Reading a nanobody interface on a NifU C-terminal domain, one mutation at a time

Target, a NIF system FeS cluster assembly NifU C-terminal domain-containing protein from a Deltaproteobacteria bacterium (possibly one domain of the full protein): MTATADGVVDQVVSQFNEIVKPDGGSVSFVSANDGILRVRYAPGKNEECETCVMTPEALAGMIKDMVMTLDPSITDVEVQS
Binder, the starting nanobody (VHH, 120 residues): QVQLQESGGGLVQPGGSLRLSCAASGSSPYRISEGWYRQAPGKQREQVATIFFNGYLKYADSVKGRFTISRDNAKNTVYLQMNSLKPEDTAVYYCNAYDFILGGPPLESWGQGTQVTVSS

Predicted starting complex, target first:
Amino acid sequence: MTATADGVVDQVVSQFNEIVKPDGGSVSFVSANDGILRVRYAPGKNEECETCVMTPEALAGMIKDMVMTLDPSITDVEVQS
Amino acid sequence: QVQLQESGGGLVQPGGSLRLSCAASGSSPYRISEGWYRQAPGKQREQVATIFFNGYLKYADSVKGRFTISRDNAKNTVYLQMNSLKPEDTAVYYCNAYDFILGGPPLESWGQGTQVTVSS
Repeated sequence: MTATADGVVDQVVSQFNEIVKPDGGSVSFVSANDGILRVRYAPGKNEECETCVMTPEALAGMIKDMVMTLDPSITDVEVQS
Repeated sequence: QVQLQESGGGLVQPGGSLRLSCAASGSSPYRISEGWYRQAPGKQREQVATIFFNGYLKYADSVKGRFTISRDNAKNTVYLQMNSLKPEDTAVYYCNAYDFILGGPPLESWGQGTQVTVSS
């Protein structure tokens, strides 16, 4: 986690993890190679509000937009579910 | 130091409409999301609608199709248009915002709430 241990990628992943927690989800760092950030997303379940659970595609887009603003060396984000 | 101020609550008949506003002030360089929660007496606070910085929208199942969240970036204000209101929508509605913070956890901000009462 070179970029994530002391850098903005780890902070972005960690803060999105906090944002999905109320829906029962979690996000964790997997790898960052060749400009591609890979994260694992467990969407969780929210039986009170199924549409409150972010799709992997929506999460990837949000993480990508935030992380690229803060670390331009990241050019794409892939989500593993 | 983000302050959120709700307005627009009130008493309305079933089937009526209200528009809530949430004006944000203070410094917030990296907004992640803004949204609305509500809490009825004796119930837990529940998510109603959220708008993310990239335009992604979330709605509670109970309000989908009736409520619309939107944002006016020039005014730093988020709106909740509530149509076809029902007695079960009666609650205090809270505005909420999440901000990305370098060197810390995300900053979660809340307004003080505005009462919406739907009664015949």

NifU-type proteins help assemble iron-sulfur clusters. Nothing here was measured in a lab: the structures and the affinity changes alike are computed predictions. Numbering runs sequentially along each chain, so it won't match the usual antibody schemes.

The site on the target is mostly helical and rather greasy. V8, Q11, V12, Q15, F16, E18 and I19 form one helical stretch, and A58, M62, D65, M66, T69 and L70 another. Around them lie T51 and C52, also helical, and the loop residues D23, C49, V53, M54 and T55. In the starting model, the nanobody's CDR3 places F100 against Q11, V12, Q15, M66 and L70. CDR2 covers the M54/A58/M62 area with F52, F53, N54 and Y56, while K58 forms a salt bridge with D23. CDR1 adds Y30 and I32. Each variant below is compared with the incumbent, meaning the best design so far, and a mutation is carried forward only when it replaces the incumbent.

1. The first variant is Y30F, in CDR1. Predicted affinity is about the same, so the starting design remains the incumbent. Binder Y30 lies against target M66 and L70; F30 lies against M66 and T69, and nearby I32 picks up a contact with M66. The ring stays and only the hydroxyl goes. Since Y30 makes no listed hydrogen bond, that hydroxyl probably contributes little here.

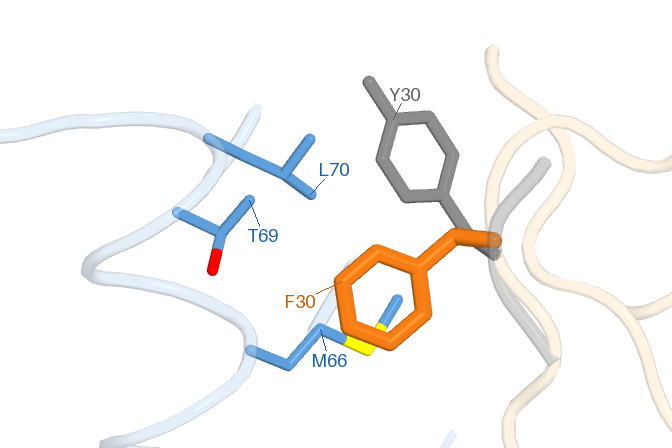
Close-up of Y30F, with the old side chain in gray, the new one in orange and target residues M66, T69 and L70 in blue. Throughout, dashed lines are the polar contacts of just the one model drawn; the text goes by what most predictions agree on, which may be fewer bonds.

2. Next comes P105L, in CDR3. Predicted affinity is again level with the incumbent, which keeps P105. This residue sits at the edge of the interface, with only marginal contact to target Q15, and L105 is placed much the same way. Swapping one apolar side chain for another at so sparse a contact plausibly changes little.

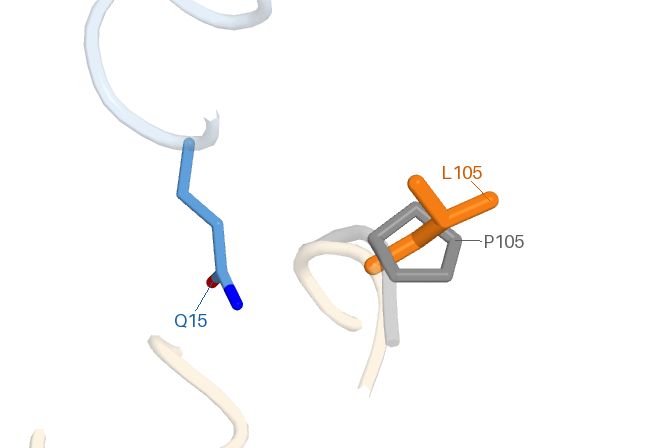
Close-up of P105L, with target residue Q15 drawn.

3. The variant here is F100L, in CDR3. Predicted affinity is lower, and the incumbent stands. F100 is the most deeply engaged CDR3 side chain, touching target Q11, V12, Q15, M66 and L70. With L100 the model does not settle on a trustworthy placement, so there are no new contacts to read. Leucine is still apolar but smaller and without a ring, which may leave this pocket poorly filled.

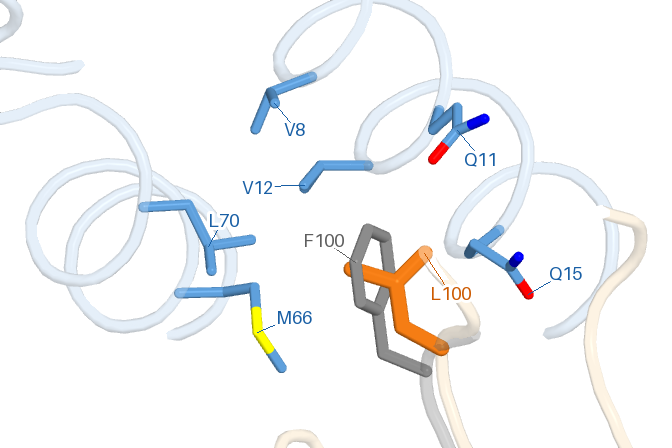
Close-up of F100L, with target residues V8, Q11, V12, Q15, M66 and L70 drawn.

4. Y59F, at the end of CDR2, is the next variant. There is no real change in predicted affinity, and Y59 stays in the incumbent. In the incumbent, the backbone of Y59 hydrogen-bonds to target T51; in the variant that bond is no longer listed, and F59 just grazes C49, T51 and C52. The side-chain hydroxyl has no listed role in either model, which fits the flat result.

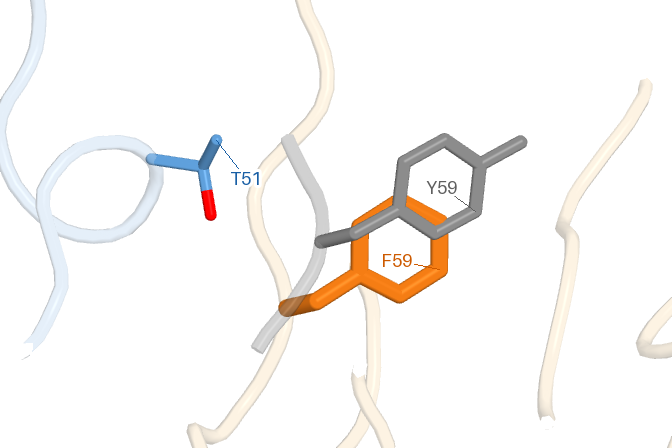
Close-up of Y59F, with target residue T51 drawn.

5. Y56W, in the middle of CDR2, follows. Predicted affinity is higher, so W56 is carried forward into a new incumbent. Both side chains rest on the same target residues, M54, A58 and M62. Elsewhere the model loses K58's hydrogen bond to the backbone of C52 and D61's hydrogen bonds to T51 and the backbone of E50. The gain therefore comes despite fewer polar contacts; a likely reason is that tryptophan offers a larger aromatic surface to this methionine-rich patch.

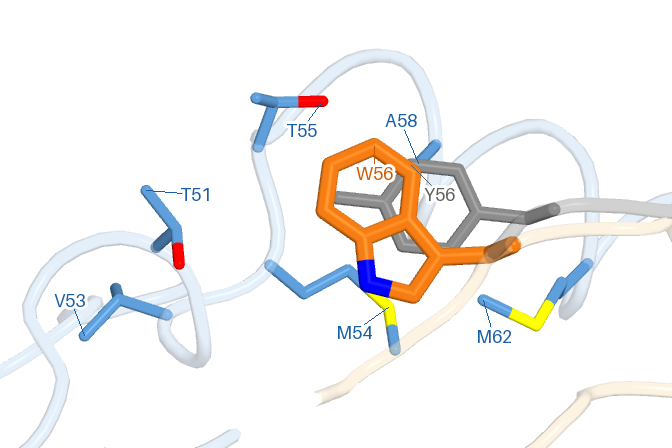
Close-up of Y56W, with target residues T51, V53, M54, T55, A58 and M62 drawn.

6. The variant is Y59F once more, now alongside W56. Predicted affinity holds steady, and the incumbent keeps Y59. In this background Y59 has only slight contact with target C49 and C52, and F59 is equally loose against C49, T51 and C52. As before, the hydroxyl appears to have nothing important to do.

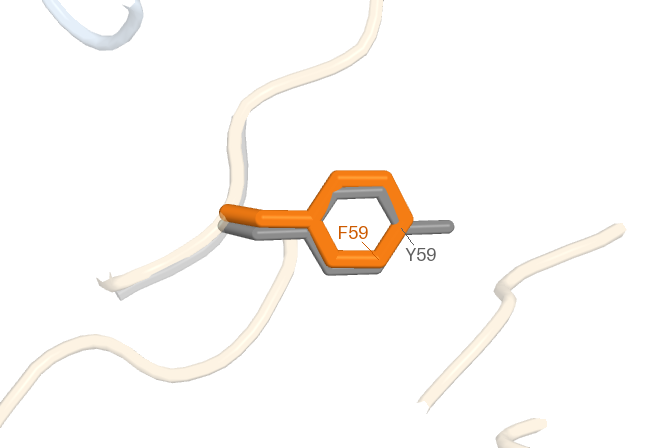
Close-up of Y59F in the W56 background, where no target residue is close enough to be drawn.

7. F100H, in CDR3, is tested next. Predicted affinity is much lower, and F100 stays. The incumbent's phenylalanine touches Q11, V12, Q15, M66 and L70 on the target, whereas the histidine variant gives no dependable pose. Histidine keeps an aromatic ring but is smaller and polar, probably a poor match for the apolar surface of V12, M66 and L70.

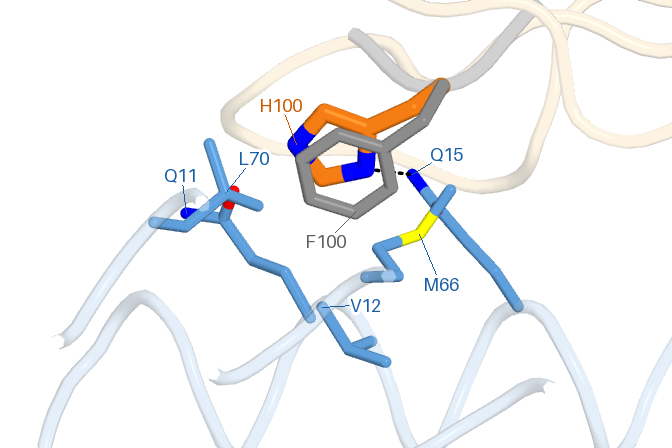
Close-up of F100H, with target residues Q11, V12, Q15, M66 and L70 drawn.

8. Now P106L, near the end of CDR3. Predicted affinity is higher, and L106 joins W56 in the new incumbent. The residue's own contact hardly differs, since proline and leucine both rest on target Q15. What changes is nearby: the backbones of I101 and G104 each gain a hydrogen bond to Q11. Leucine may suit this loop better than the more rigid proline, though that is an inference from a single substitution.

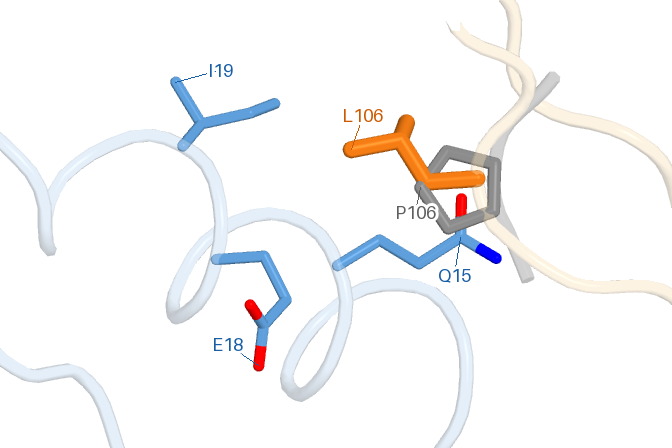
Close-up of P106L, with target residues Q15, E18 and I19 drawn.

9. F100L is the variant again, this time with W56 and L106 in place. Predicted affinity is far lower, and the incumbent is unchanged. F100 still contacts Q11, V12, Q15, M66 and L70, and once more the leucine version has no reliable pose. The improved surroundings do not rescue it, consistent with a need for a large aromatic side chain here.

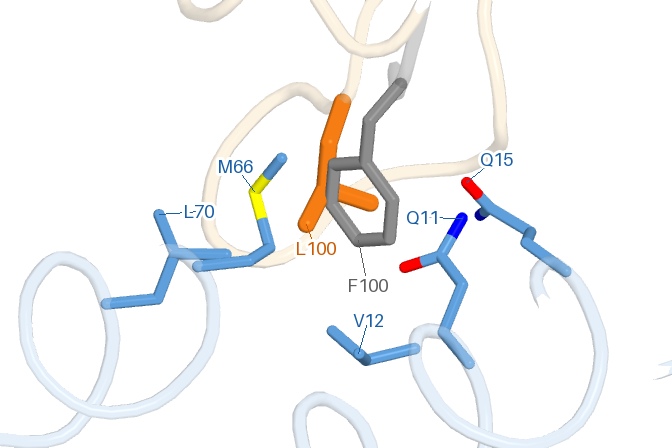
Close-up of F100L in the W56 and L106 background, with target residues Q11, V12, Q15, M66 and L70 drawn.

10. This variant is W56Y, which puts back the original CDR2 residue. Predicted affinity is lower, so W56 is retained. The incumbent's tryptophan reaches target V53, M54, A58 and M62, while Y56 keeps only A58 and M62. K64 of the binder also loses its hydrogen bond to T51. The smaller ring probably covers less of the patch.

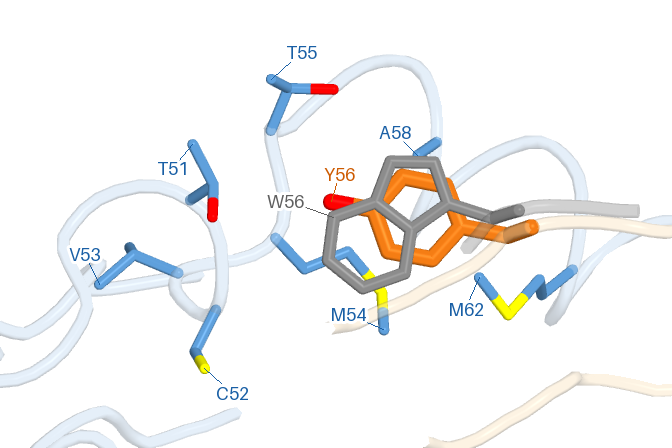
Close-up of W56Y, with target residues T51, C52, V53, M54, T55, A58 and M62 drawn.

11. N54S, in CDR2, comes next. Predicted affinity is higher, and S54 is carried forward with W56 and L106. Both asparagine and serine sit against target M62, so the listed contacts do not account for the gain. One possibility is that serine, being smaller, puts less polar bulk beside an apolar methionine.

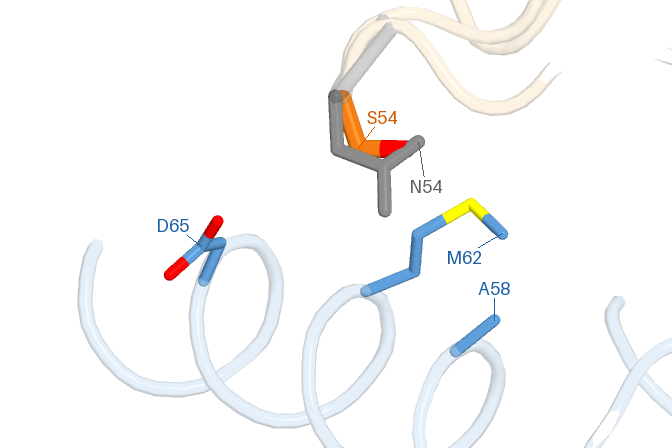
Close-up of N54S, with target residues A58, M62 and D65 drawn.

12. The next variant is P105H, in CDR3. Predicted affinity is much lower, and the incumbent keeps P105. Proline has only a glancing contact with target Q15, and the histidine variant lacks a trustworthy pose, so the contacts cannot show what goes wrong. P105L was neutral in the starting design, so losing proline is not obviously enough to blame. Histidine's polarity may matter, but the backgrounds differ.

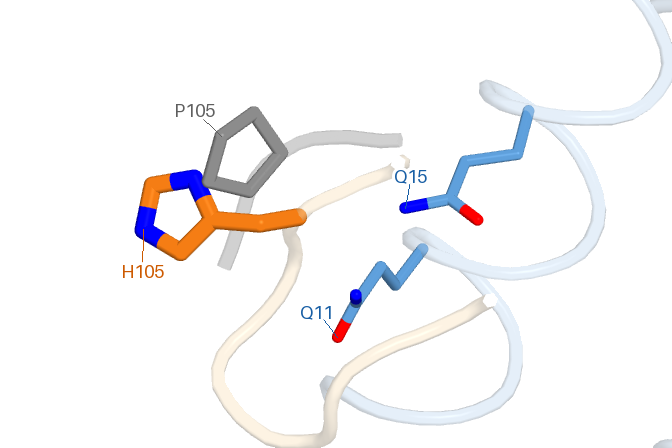
Close-up of P105H, laid onto the earlier design's pose, with target residues Q11 and Q15 drawn.

13. P105S changes the same CDR3 position. Predicted affinity drops a long way, and P105 remains. Again the incumbent's proline just meets Q15, and again the variant yields no pose worth interpreting. Serine is small where histidine is larger, so size alone does not explain both results; polarity is the trait they share.

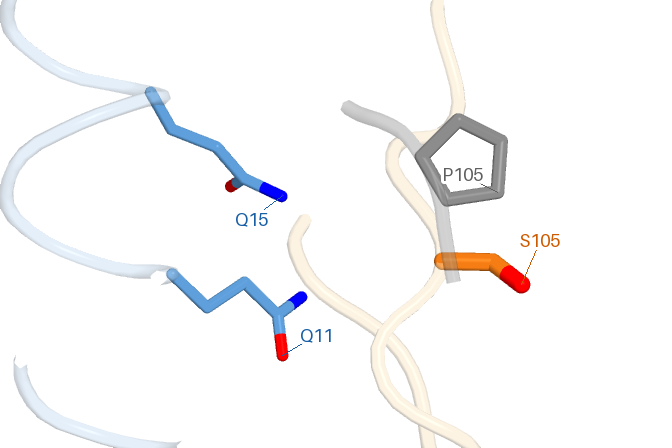
Close-up of P105S, laid onto the earlier design's pose, with target residues Q11 and Q15 drawn.

14. W56Y is the variant, now with S54 present. Predicted affinity is far lower, and W56 stays. The incumbent's tryptophan contacts target V53, M54 and A58. Y56 contacts M54, A58 and M62, so it gives up V53 and gains M62, while neighboring F53 loses its own contact with M62. The contact lists look too similar to explain so large a drop, though tyrosine's smaller ring system is a plausible part of it.

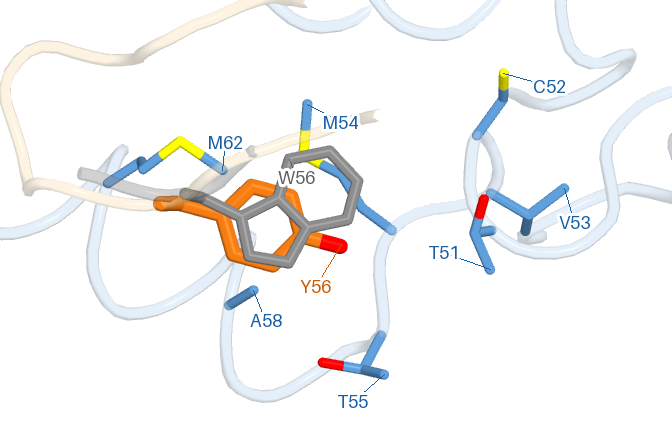
Close-up of W56Y in the S54 background, with target residues T51, C52, V53, M54, T55, A58 and M62 drawn.

15. Y30Q returns to CDR1. Predicted affinity is essentially unmoved, and Y30 is kept. The tyrosine lies on target M66 and T69; the glutamine retains M66 alone. Even without a ring the position holds its own, which suggests that this edge of the interface asks little of its side chain.

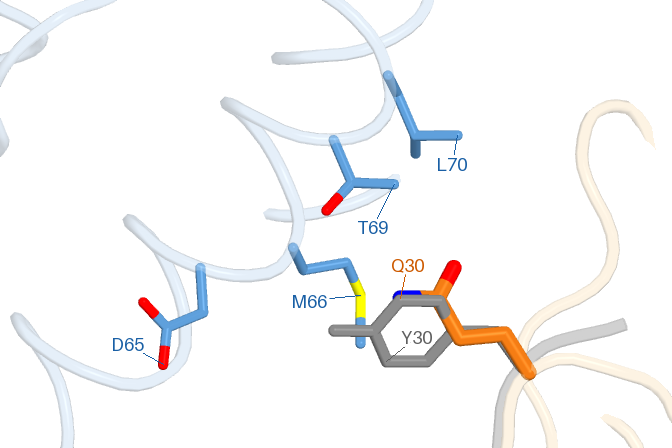
Close-up of Y30Q, with target residues D65, M66, T69 and L70 drawn.

16. W56M, in CDR2, is the variant here. Predicted affinity is far lower, so the incumbent retains W56. Tryptophan rests on V53, M54 and A58 of the target; for methionine the model finds no convincing arrangement. Methionine is apolar and fairly long but has no ring, so greasiness alone seems insufficient at this spot.

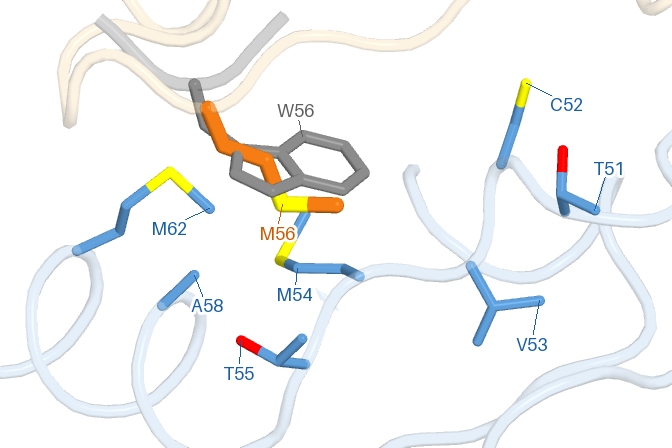
Close-up of W56M, with target residues T51, C52, V53, M54, T55, A58 and M62 drawn.

17. G104R, in CDR3, follows. Predicted affinity is higher, and R104 is carried forward with W56, L106 and S54. The backbone at this position hydrogen-bonds to target Q11 and Q15 both before and after, and no new side-chain contact is listed, so the contacts leave the gain unexplained. The target has more acidic than basic residues, so arginine's positive charge may help at a distance.

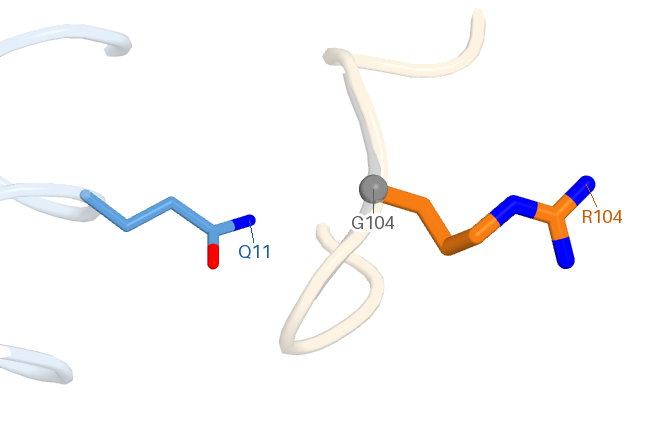
Close-up of G104R, with target residue Q11 drawn.

18. The variant is K58L, in CDR2. Predicted affinity is far lower, and K58 stays. In the incumbent, K58 forms a salt bridge with target D23 and rests against C52. The leucine variant has no dependable pose. Leucine carries no charge, so it cannot pair with D23, and that loss is the likeliest reason for the drop.

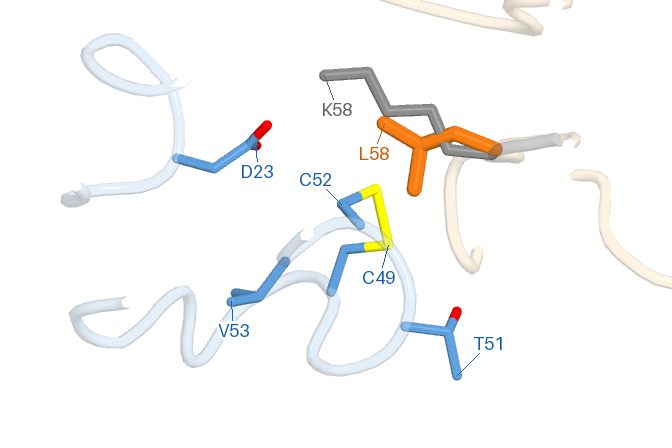
Close-up of K58L, laid onto the earlier design's pose, with target residues D23, C49, T51, C52 and V53 drawn.

19. Y59S, in CDR2, replaces a large aromatic residue with a tiny polar one. Predicted affinity stays level, and the incumbent keeps Y59. Both side chains only brush target C49, T51 and C52. With so little contact to lose, the insensitivity makes sense.

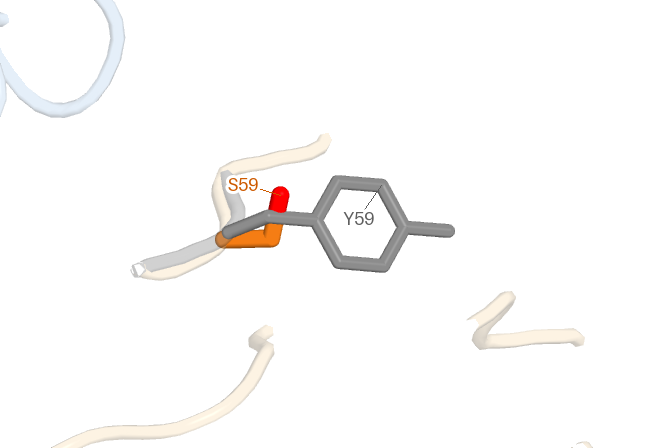
Close-up of Y59S, where no target residue is close enough to be drawn.

The best design overall is therefore the starting nanobody with N54S + Y56W + G104R + P106L, and its predicted affinity is far higher than that of the start: QVQLQESGGGLVQPGGSLRLSCAASGSSPYRISEGWYRQAPGKQREQVATIFFSGWLKYADSVKGRFTISRDNAKNTVYLQMNSLKPEDTAVYYCNAYDFILGRPLLESWGQGTQVTVSS

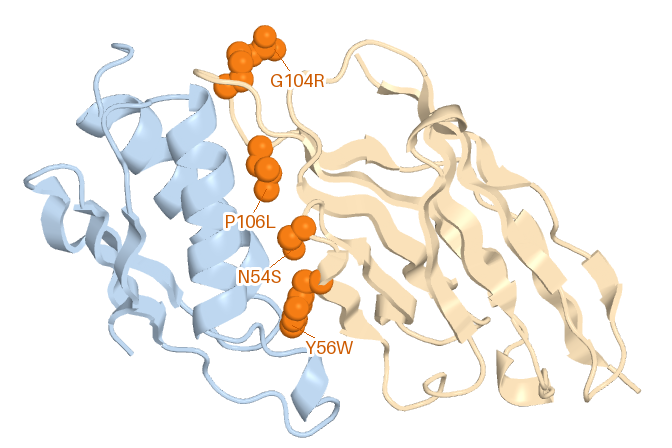
The whole final complex, with the target in pale blue, the binder in pale orange and the side chains that differ from the start shown as orange spheres.

So what does this target want from a binder? The predictions favor anchoring on three positions. Position 100 needs a large, apolar aromatic side chain against Q11, V12, Q15, M66 and L70: leucine lowers predicted affinity in both backgrounds tried, and histidine lowers it too. Position 56 favors tryptophan over V53, M54 and A58. Tyrosine is workable but predicted to be weaker in every comparison, and methionine does badly. Position 58 favors lysine, whose charge can pair with D23; leucine is the only replacement tried, so arginine remains an open question.

Around those anchors, the predictions favor serine over asparagine at 54, leucine over proline at 106 and arginine over glycine at 104. Each rests on a single comparison, and the contacts explain the first and last poorly, so treat them as useful leads rather than rules. The CDR3 backbone also matters to the picture: in the final model, I101, G103 and R104 all hydrogen-bond to Q11 through their backbones, and R104 to Q15 as well.

At 105, the safer choice is to keep proline and avoid polar replacements such as histidine or serine. Leucine looks neutral there, but only in the starting design. Positions 30 and 59 are forgiving: phenylalanine or glutamine at 30, and phenylalanine or serine at 59, leave predicted affinity about where it was. If a binder to this site needs changes for other reasons, those two positions are where the predictions suggest the least risk.